Designing a minibinder for an Actinomycetota acyltransferase

The target is an acyltransferase from Actinomycetota, possibly just one domain of it. Its site spans a helical stretch and neighbouring strands and loops, with aromatic and charged side chains throughout.

Target sequence: MDLENRRIALQWYAAEYRQRAKARWALRGVSKVGRKAIVLGRPRIDATDLEIGDDFKVWSAHRLTLISGWGRLRIGDRVFINSGSVVISVREITIGDDVALANEVYVMDSNSHGVEGKPHVEAPVHIGDGSWIGARAMILPGVTIGKRVVVAAGAVVTRDVPDDVLVAGNPARVIRPLEYPPGCRRAWHDDWGCACPRLVTLEDAGEDGAEAHPA

Starting 65-residue binder: SKLTQEILDIVMEIEDNQETGEEDPADLLRRGEELQKKLEASGDKSEITQKILPKLKENLIEMKM

This is the structural model for those sequences.
């Protein structure tokens, strides 16, 4: 290693140390958190029954990221939560492994008010492994989202979503199935932690079709 | 190497922007993608480069979300 690379390594390890110290402080009230968490910005993480797996990452720049509530909240491994997202559990929210929440996503298991004088809704929410929840999407109480789902930006998910689909709109509807290489664990591309080099595209779906569609 | 320093710098700039929100994320994304491409083309296999490159790749993907 040349002298310049040694100096770079020192900078890297110093930054890593500070980053880990910050994450330990930010997550100090969490009853169980895995290794290598990263906390950027100043999220508010005050959920009282929260467990988090390994490699958790949360950003909170100009918009407050809020992870809160007194319900059961379980977050798997390699989950990313982008700035401004809100996850509030008063009953139960489970988020699987390899899930990404883009900017300003809202996940709540309660609507806090009834309509027409009826009681409010509290019902568990589940987001399956490998799913990507697009910017400003909302996941409503009682929804189960399957594995490797893409929820388009701005979608409002009011009903369960099966595995391996793209959903969009308010209320969200299945737009089309998504195809993944064998062994792919998530809907969003990453050269690390996933065996697939990229998402299936229209070109990858075959030269016989003008449109991507399920097999 | 100078390229490795540039990549560390852009990783730190991206992360600082998540602390402050002061910079245009589009410019950071463009610069980061250019540097990733240069590093992959360079064939640099140094230990520190192999630690930093995954971090850049992750940050770039997350910025696109």
């Amino acid at each position: 290693m040349d002298l310049e690379n040694r100096r770079i390594a020192l900078q890297w390890y110093a930054a890593e140390y500070r980053q880990r110290a910050k994450a330990r402080w930010a997550l100090r009230g969490v009853s169980k958190v895995g290794r290598k968490a990263i906390v950027l910005g100043r999220p508010r993480i005050d959920a009282t029954d929260l467990e988090i797996g390994d490699d958790f990452k949360v950003w909170s720049a100009h918009r407050l990221t809020l992870i809160s509530g007194w319900g059961r909240l379980r977050i798997g491994d390699r989950v990313f939560i982008n700035s401004g997202s809100v996850v509030i559990s008063v009953r139960e929210i489970t988020i699987g492994d390899d899930v990404a929440l883009a900017n300003e996503v809202y996940v709540m298991d309660s609507n806090s008010h009834g309509v027409e004088g009826k009681p409010h809704v509290e019902a568990p929410v589940h987001i399956g492994d490998g799913s990507w929840i697009g910017a400003r999407a909302m996941i409503l109480p009682g929804v189960t989202i399957g594995k490797r789902v893409v929820v388009a930006a701005g979608a409002v998910v009011t009903r369960d979503v099966p595995d391996d689909v793209l959903v969009a709109g308010n209320p969200a509807r299945v737009i089309r199935p998504l195809e993944y290489p064998p062994g792919c664990r998530r809907a969003w591309h990453d050269d690390w932690g996933c065996a697939c080099p990229r998402l299936v595209t229209l070109e990858d779906a075959g030269e016989d079709g003008a449109e991507a569609h399920p097999a | 190497s100078k390229l490795t320093q540039e990549i560390l710098d852009i990783v730190m700039e991206i992360e600082d922007n998540q602390e402050t929100g002061e910079e245009d994320p589009a410019d950071l994304l463009r610069r980061g993608e250019e540097l990733q491409k240069k590093l992959e083309a360079s064939g640099d296999k140094s230990e520190i480069t192999q630690k930093i490159l995954p971090k850049l790749k992750e940050n770039l993907i997350e910025m696109k979300m």

All structures and binding effects here are computed, not measured. Each trial mutates the baseline, the best binder so far.

1. What does Q18V+I48V+P54K+E62K do? Result: The predicted effect is neutral. In binder helix 1, V18 keeps the contacts with target L40 and W59. In helix 3, V48 loses target N5 and W12, while K62 gives up a salt bridge to target K57 but retains target W59 and F80. That bridge seems dispensable.

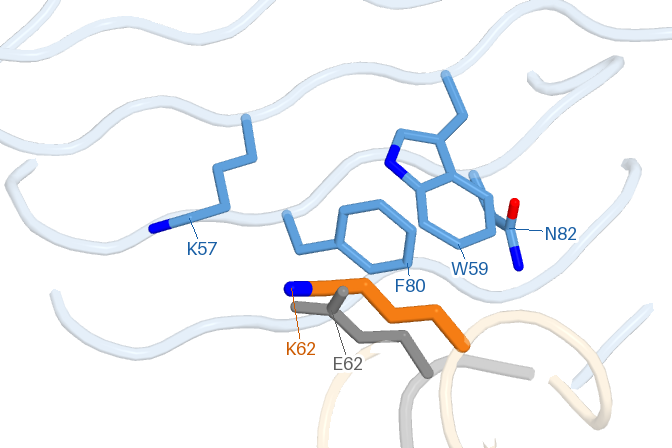
E62K beside target K57, W59, F80 and N82, with the old side chain gray, the new one orange and target residues blue. Only one of the repeated predictions is pictured each time, with dashes for its possible hydrogen bonds; the text counts only contacts that most of the models share.

2. How does P54M+E58I fare? Result: Computed binding hardly moves. Binder helix 3 loses both the P54 contact with target W192 and the E58 salt bridge to target K57, suggesting that neither is essential.

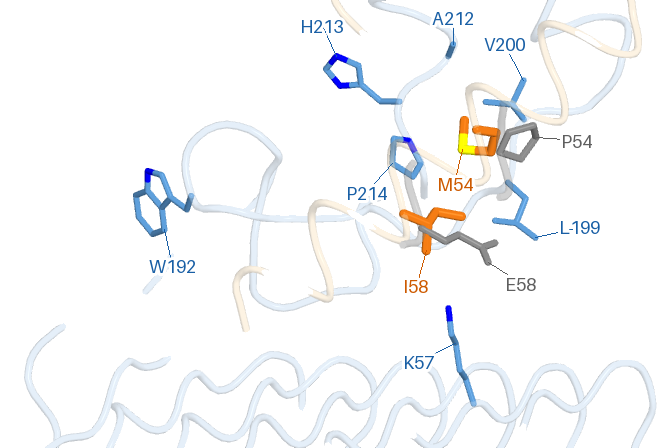
P54M and E58I with target K57, W192 and L199.

3. What follows from E22W+I52W+P54N+K55E? Result: The design is predicted to bind far worse, and cannot be placed reliably. Binder I52 and K55 both lie against target W12 in the baseline, so added bulk or reversed charge may disrupt that patch.

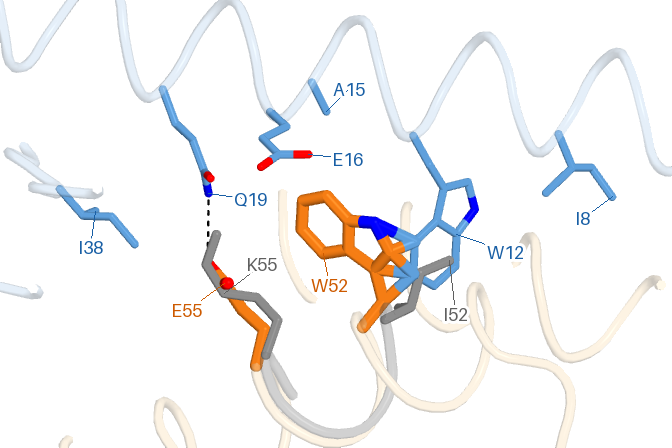
I52W and K55E near target W12, E16 and Q19.

4. What about P54K+N59M+I61R+E62K? Result: The set is predicted to be neutral. Binder M59 loses a hydrogen bond to target K57, R61 only grazes target D190, and K62 brings like charge near target K57. The contacts do not explain why this costs so little.

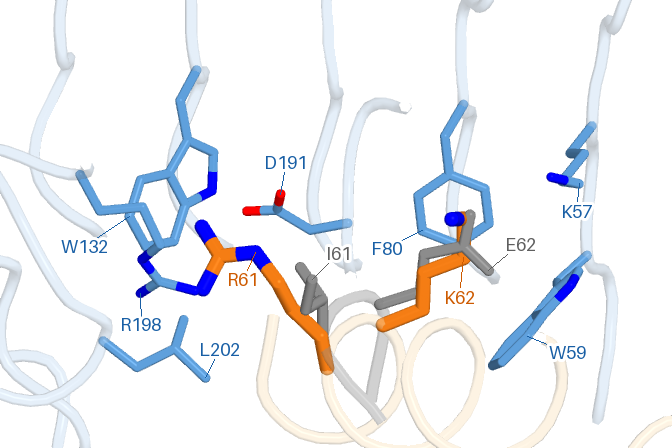
E62K and I61R with target K57, W59, F80 and W132.

5. How does L8F+M65Q compare? Result: Computed binding goes down. Binder F8 keeps the same partners as leucine. At the binder's tail, Q65 gains a hydrogen bond to target W132 but loses target A100 and W188; this largely nonpolar pocket may prefer methionine.

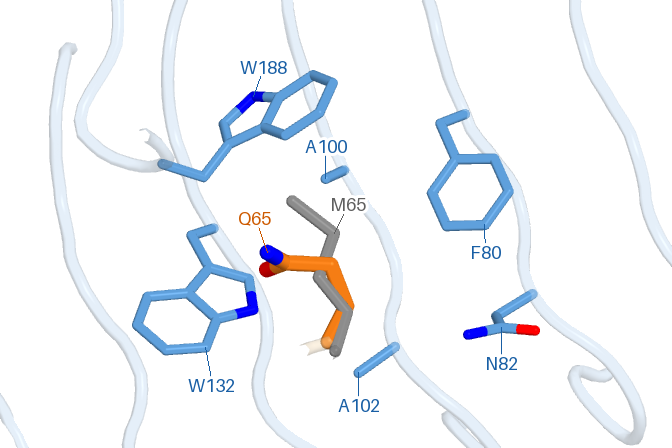
M65Q among target F80, A100, W132 and W188.

6. What happens with P54H+I61V? Result: The pair is predicted to be beneficial and becomes the baseline. The smaller binder V61 keeps target D190 and adds target W188, while H54 loses steady contact with target W192. A closer fit at 61 is plausible, though neither mutation is tested alone.

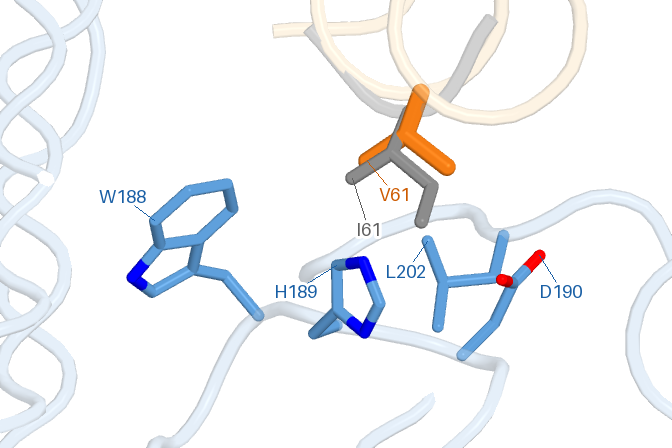
I61V beside target W188, H189 and D190.

7. What does E15M+K51H+I52K+M65L do? Result: The predicted effect is strongly negative, with no dependable binding position. Binder 15 can no longer make glutamate's hydrogen bond to target Q19, 52 places a charge where isoleucine meets target W12, and 65 becomes branched. Any of these could contribute.

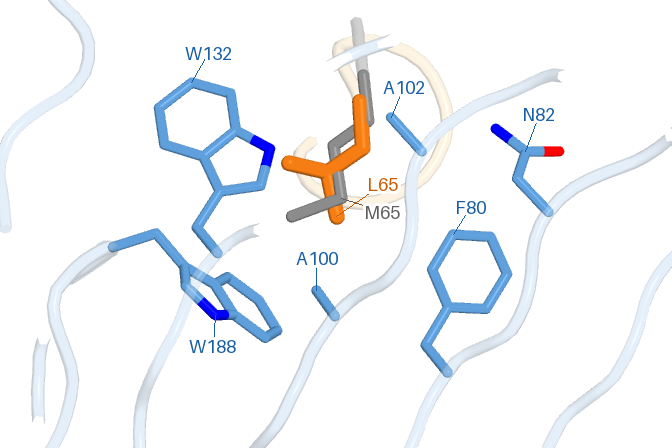
M65L with target F80, A102, W132 and W188.

8. How does S1F+E15Q fare? Result: This variant is predicted to bind worse. The binder's first residue loses its backbone hydrogen bond to target N5. Binder Q15 still bonds to target Q19 but leaves target L40, so the hydrogen bond alone may not suffice.

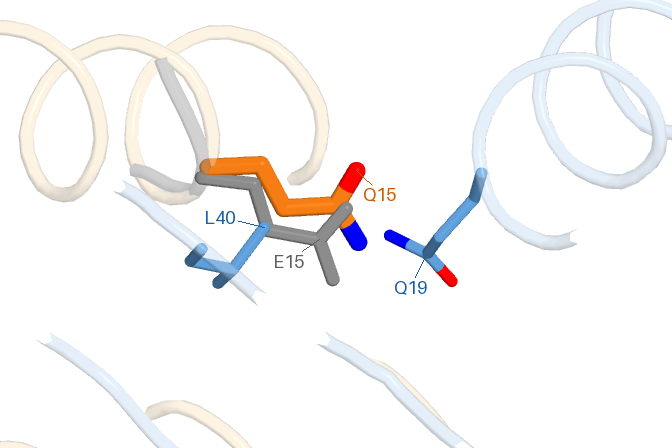
E15Q near target Q19 and L40.

9. What comes of I52V+H54K+E62Y+K64Q? Result: Computed binding is about level. Binder V52 still meets target W12, and Y62 trades the salt bridge to target K57 for contact with target W188, perhaps an even exchange. Binder 54 and 64 have no lasting partners before or after.

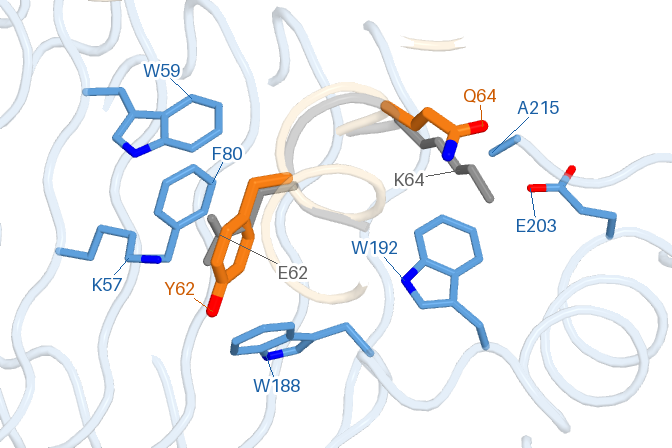
E62Y and K64Q with target K57, W59, F80 and W188.

10. What about S1K+T4Y+G21Q+E62F? Result: Computed binding falls sharply, and the binder's placement is uncertain. Since binder 62 tolerates tyrosine, suspicion leans toward the other changes, such as a large ring where T4 meets target I8, or lost flexibility at loop residue G21.

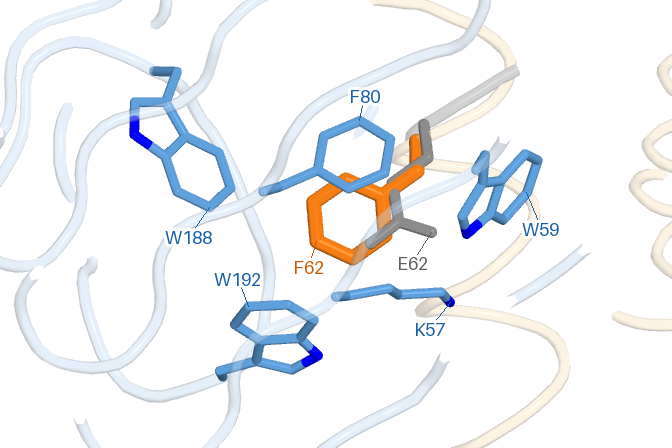
E62F beside target K57, W59 and F80.

11. How does I48V+M65D compare? Result: It is predicted to be highly deleterious, leaving no trustworthy complex. I48V appears in a neutral set in trial 1, so M65D is the likelier cause: a short, charged side chain would poorly replace methionine among target F80, W132 and W188.

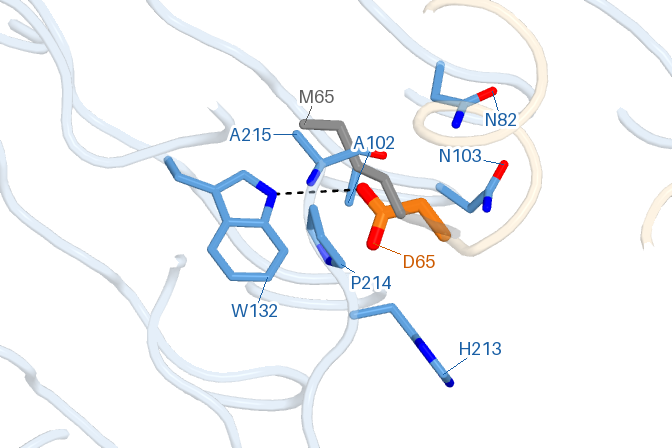
M65D with target N82, A102, N103 and W132.

12. What follows from E15V+N17R+E58R+V61Q? Result: The binder is predicted to bind much worse. Binder V15 loses the hydrogen bond to target Q19 and contact with target L40, and Q61 loses target W188. Unmutated binder E62 and M63 also leave target W59. New contacts, including binder R58 against target W192, apparently cannot compensate.

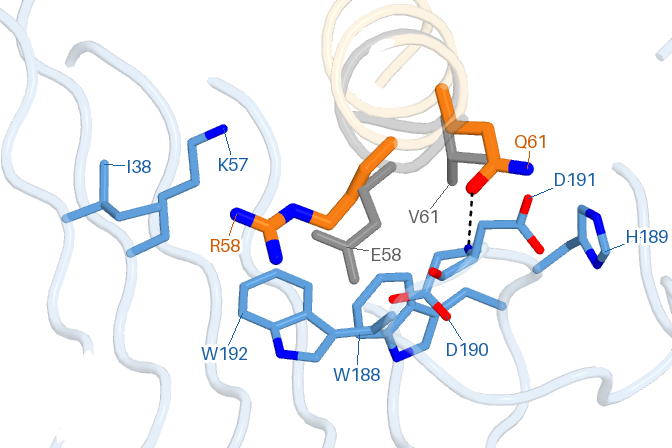
V61Q and E58R near target W188, H189, D190 and W192.

13. What happens with S46A+N59Y? Result: Computed binding goes up, and both mutations join the baseline. Binder Y59 replaces a hydrogen bond to target K57 with packing against target K57 and W59, and binder K55 gains a salt bridge to target E16. Loop residue 46 just brushes target N5 either way, making the new ring the likelier contributor.

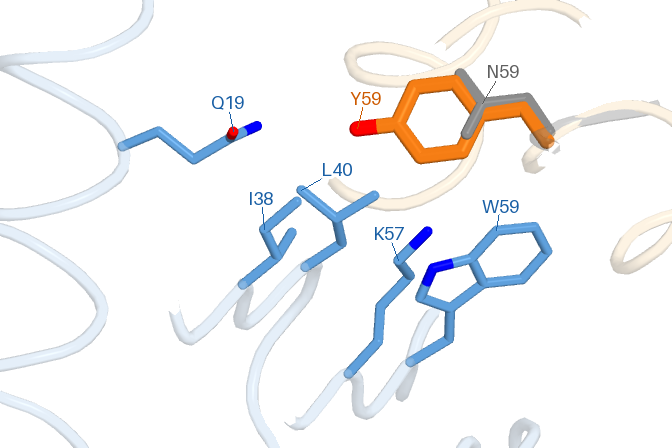
N59Y with target I38, L40, K57 and W59.

14. What does T4N+E15D do? Result: The predicted effect is negative. Binder N4 swaps contact with target I8 for a hydrogen bond to target N5. The shorter binder D15 still bonds to target Q19 but, like glutamine and valine, misses target L40. Charge alone seems insufficient.

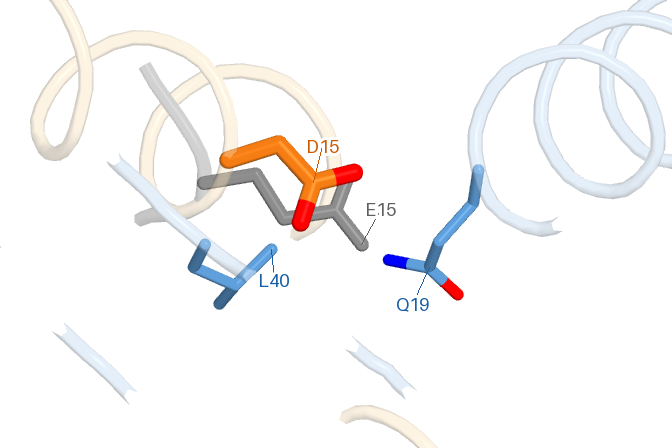
E15D beside target Q19 and L40.

15. How does Q5S+M12Y fare? Result: It is predicted to bind about as well. Binder S5 loses the hydrogen bond to target Q11 and most contact with target I8, while Y12 settles against target A15. These helix 1 changes may offset each other.

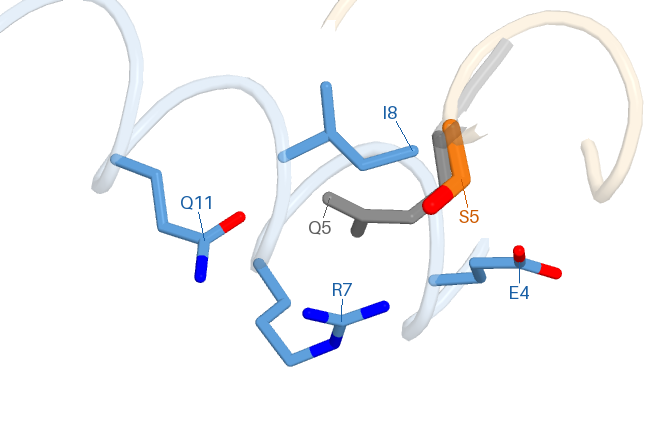
Q5S with target E4, R7, I8 and Q11.

16. What comes of M12F+E13R+Y59W+E62K? Result: The design is predicted to bind better and becomes the baseline. Binder F12 lies against target Q11 and A15, and the larger ring at binder 59 extends to target I38. Binder R13 finds no stable partner, and K62 retains target W59 and F80. Broader aromatic packing may outweigh the salt bridges lost by binder 55 and 62.

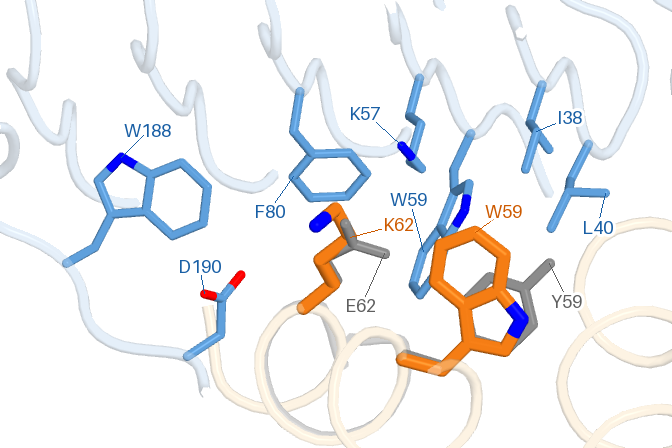
E62K and Y59W near target I38, K57, W59 and F80.

17. What about Q18E+I48K? Result: The pair is predicted to be severely deleterious, with no credible docked arrangement. Both add charge at largely nonpolar contacts: binder 18 against target L40 and W59, and binder 48 against target A9 and W12. Shedding water from either charge could be costly.

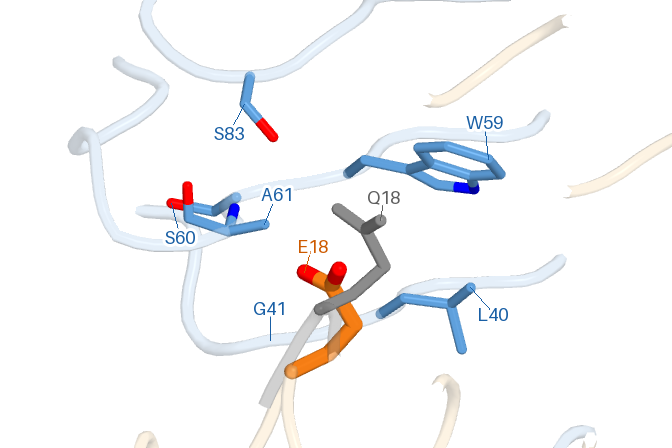
Q18E with target L40, G41, W59 and A61.

The best design comes from trial 16 and carries M12F+E13R+S46A+P54H+N59W+I61V+E62K. It is predicted to bind far better than the start, with a confidently modelled interface.

Final sequence: SKLTQEILDIVFRIEDNQETGEEDPADLLRRGEELQKKLEASGDKAEITQKILHKLKEWLVKMKM

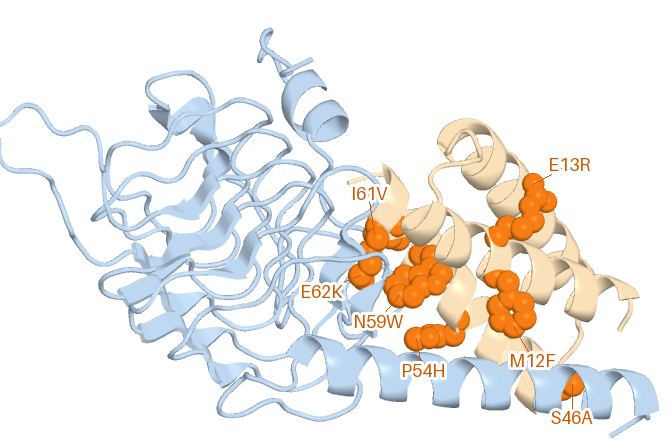
The final complex, with the target pale blue, the binder pale orange and side chains that differ from the start as orange spheres.

What does this target want? Since mutations always come in groups, individual preferences are inferences. The predictions favor aromatic rings at binder 59, against target I38, K57 and W59, and at binder 12, against target Q11 and A15. They also favor valine at binder 61 beside target H189 and D190, methionine at binder 65 among target F80, W132 and W188, and glutamate at binder 15, reaching both target Q19 and L40.

Near target A9 and W12, the predictions favor isoleucine or valine at binder 48 and 52. Binder 54 and 62 accept varied side chains. They argue against charge at binder 18, 48 or 52, a polar replacement at 65, and any of the tested substitutions for binder E15.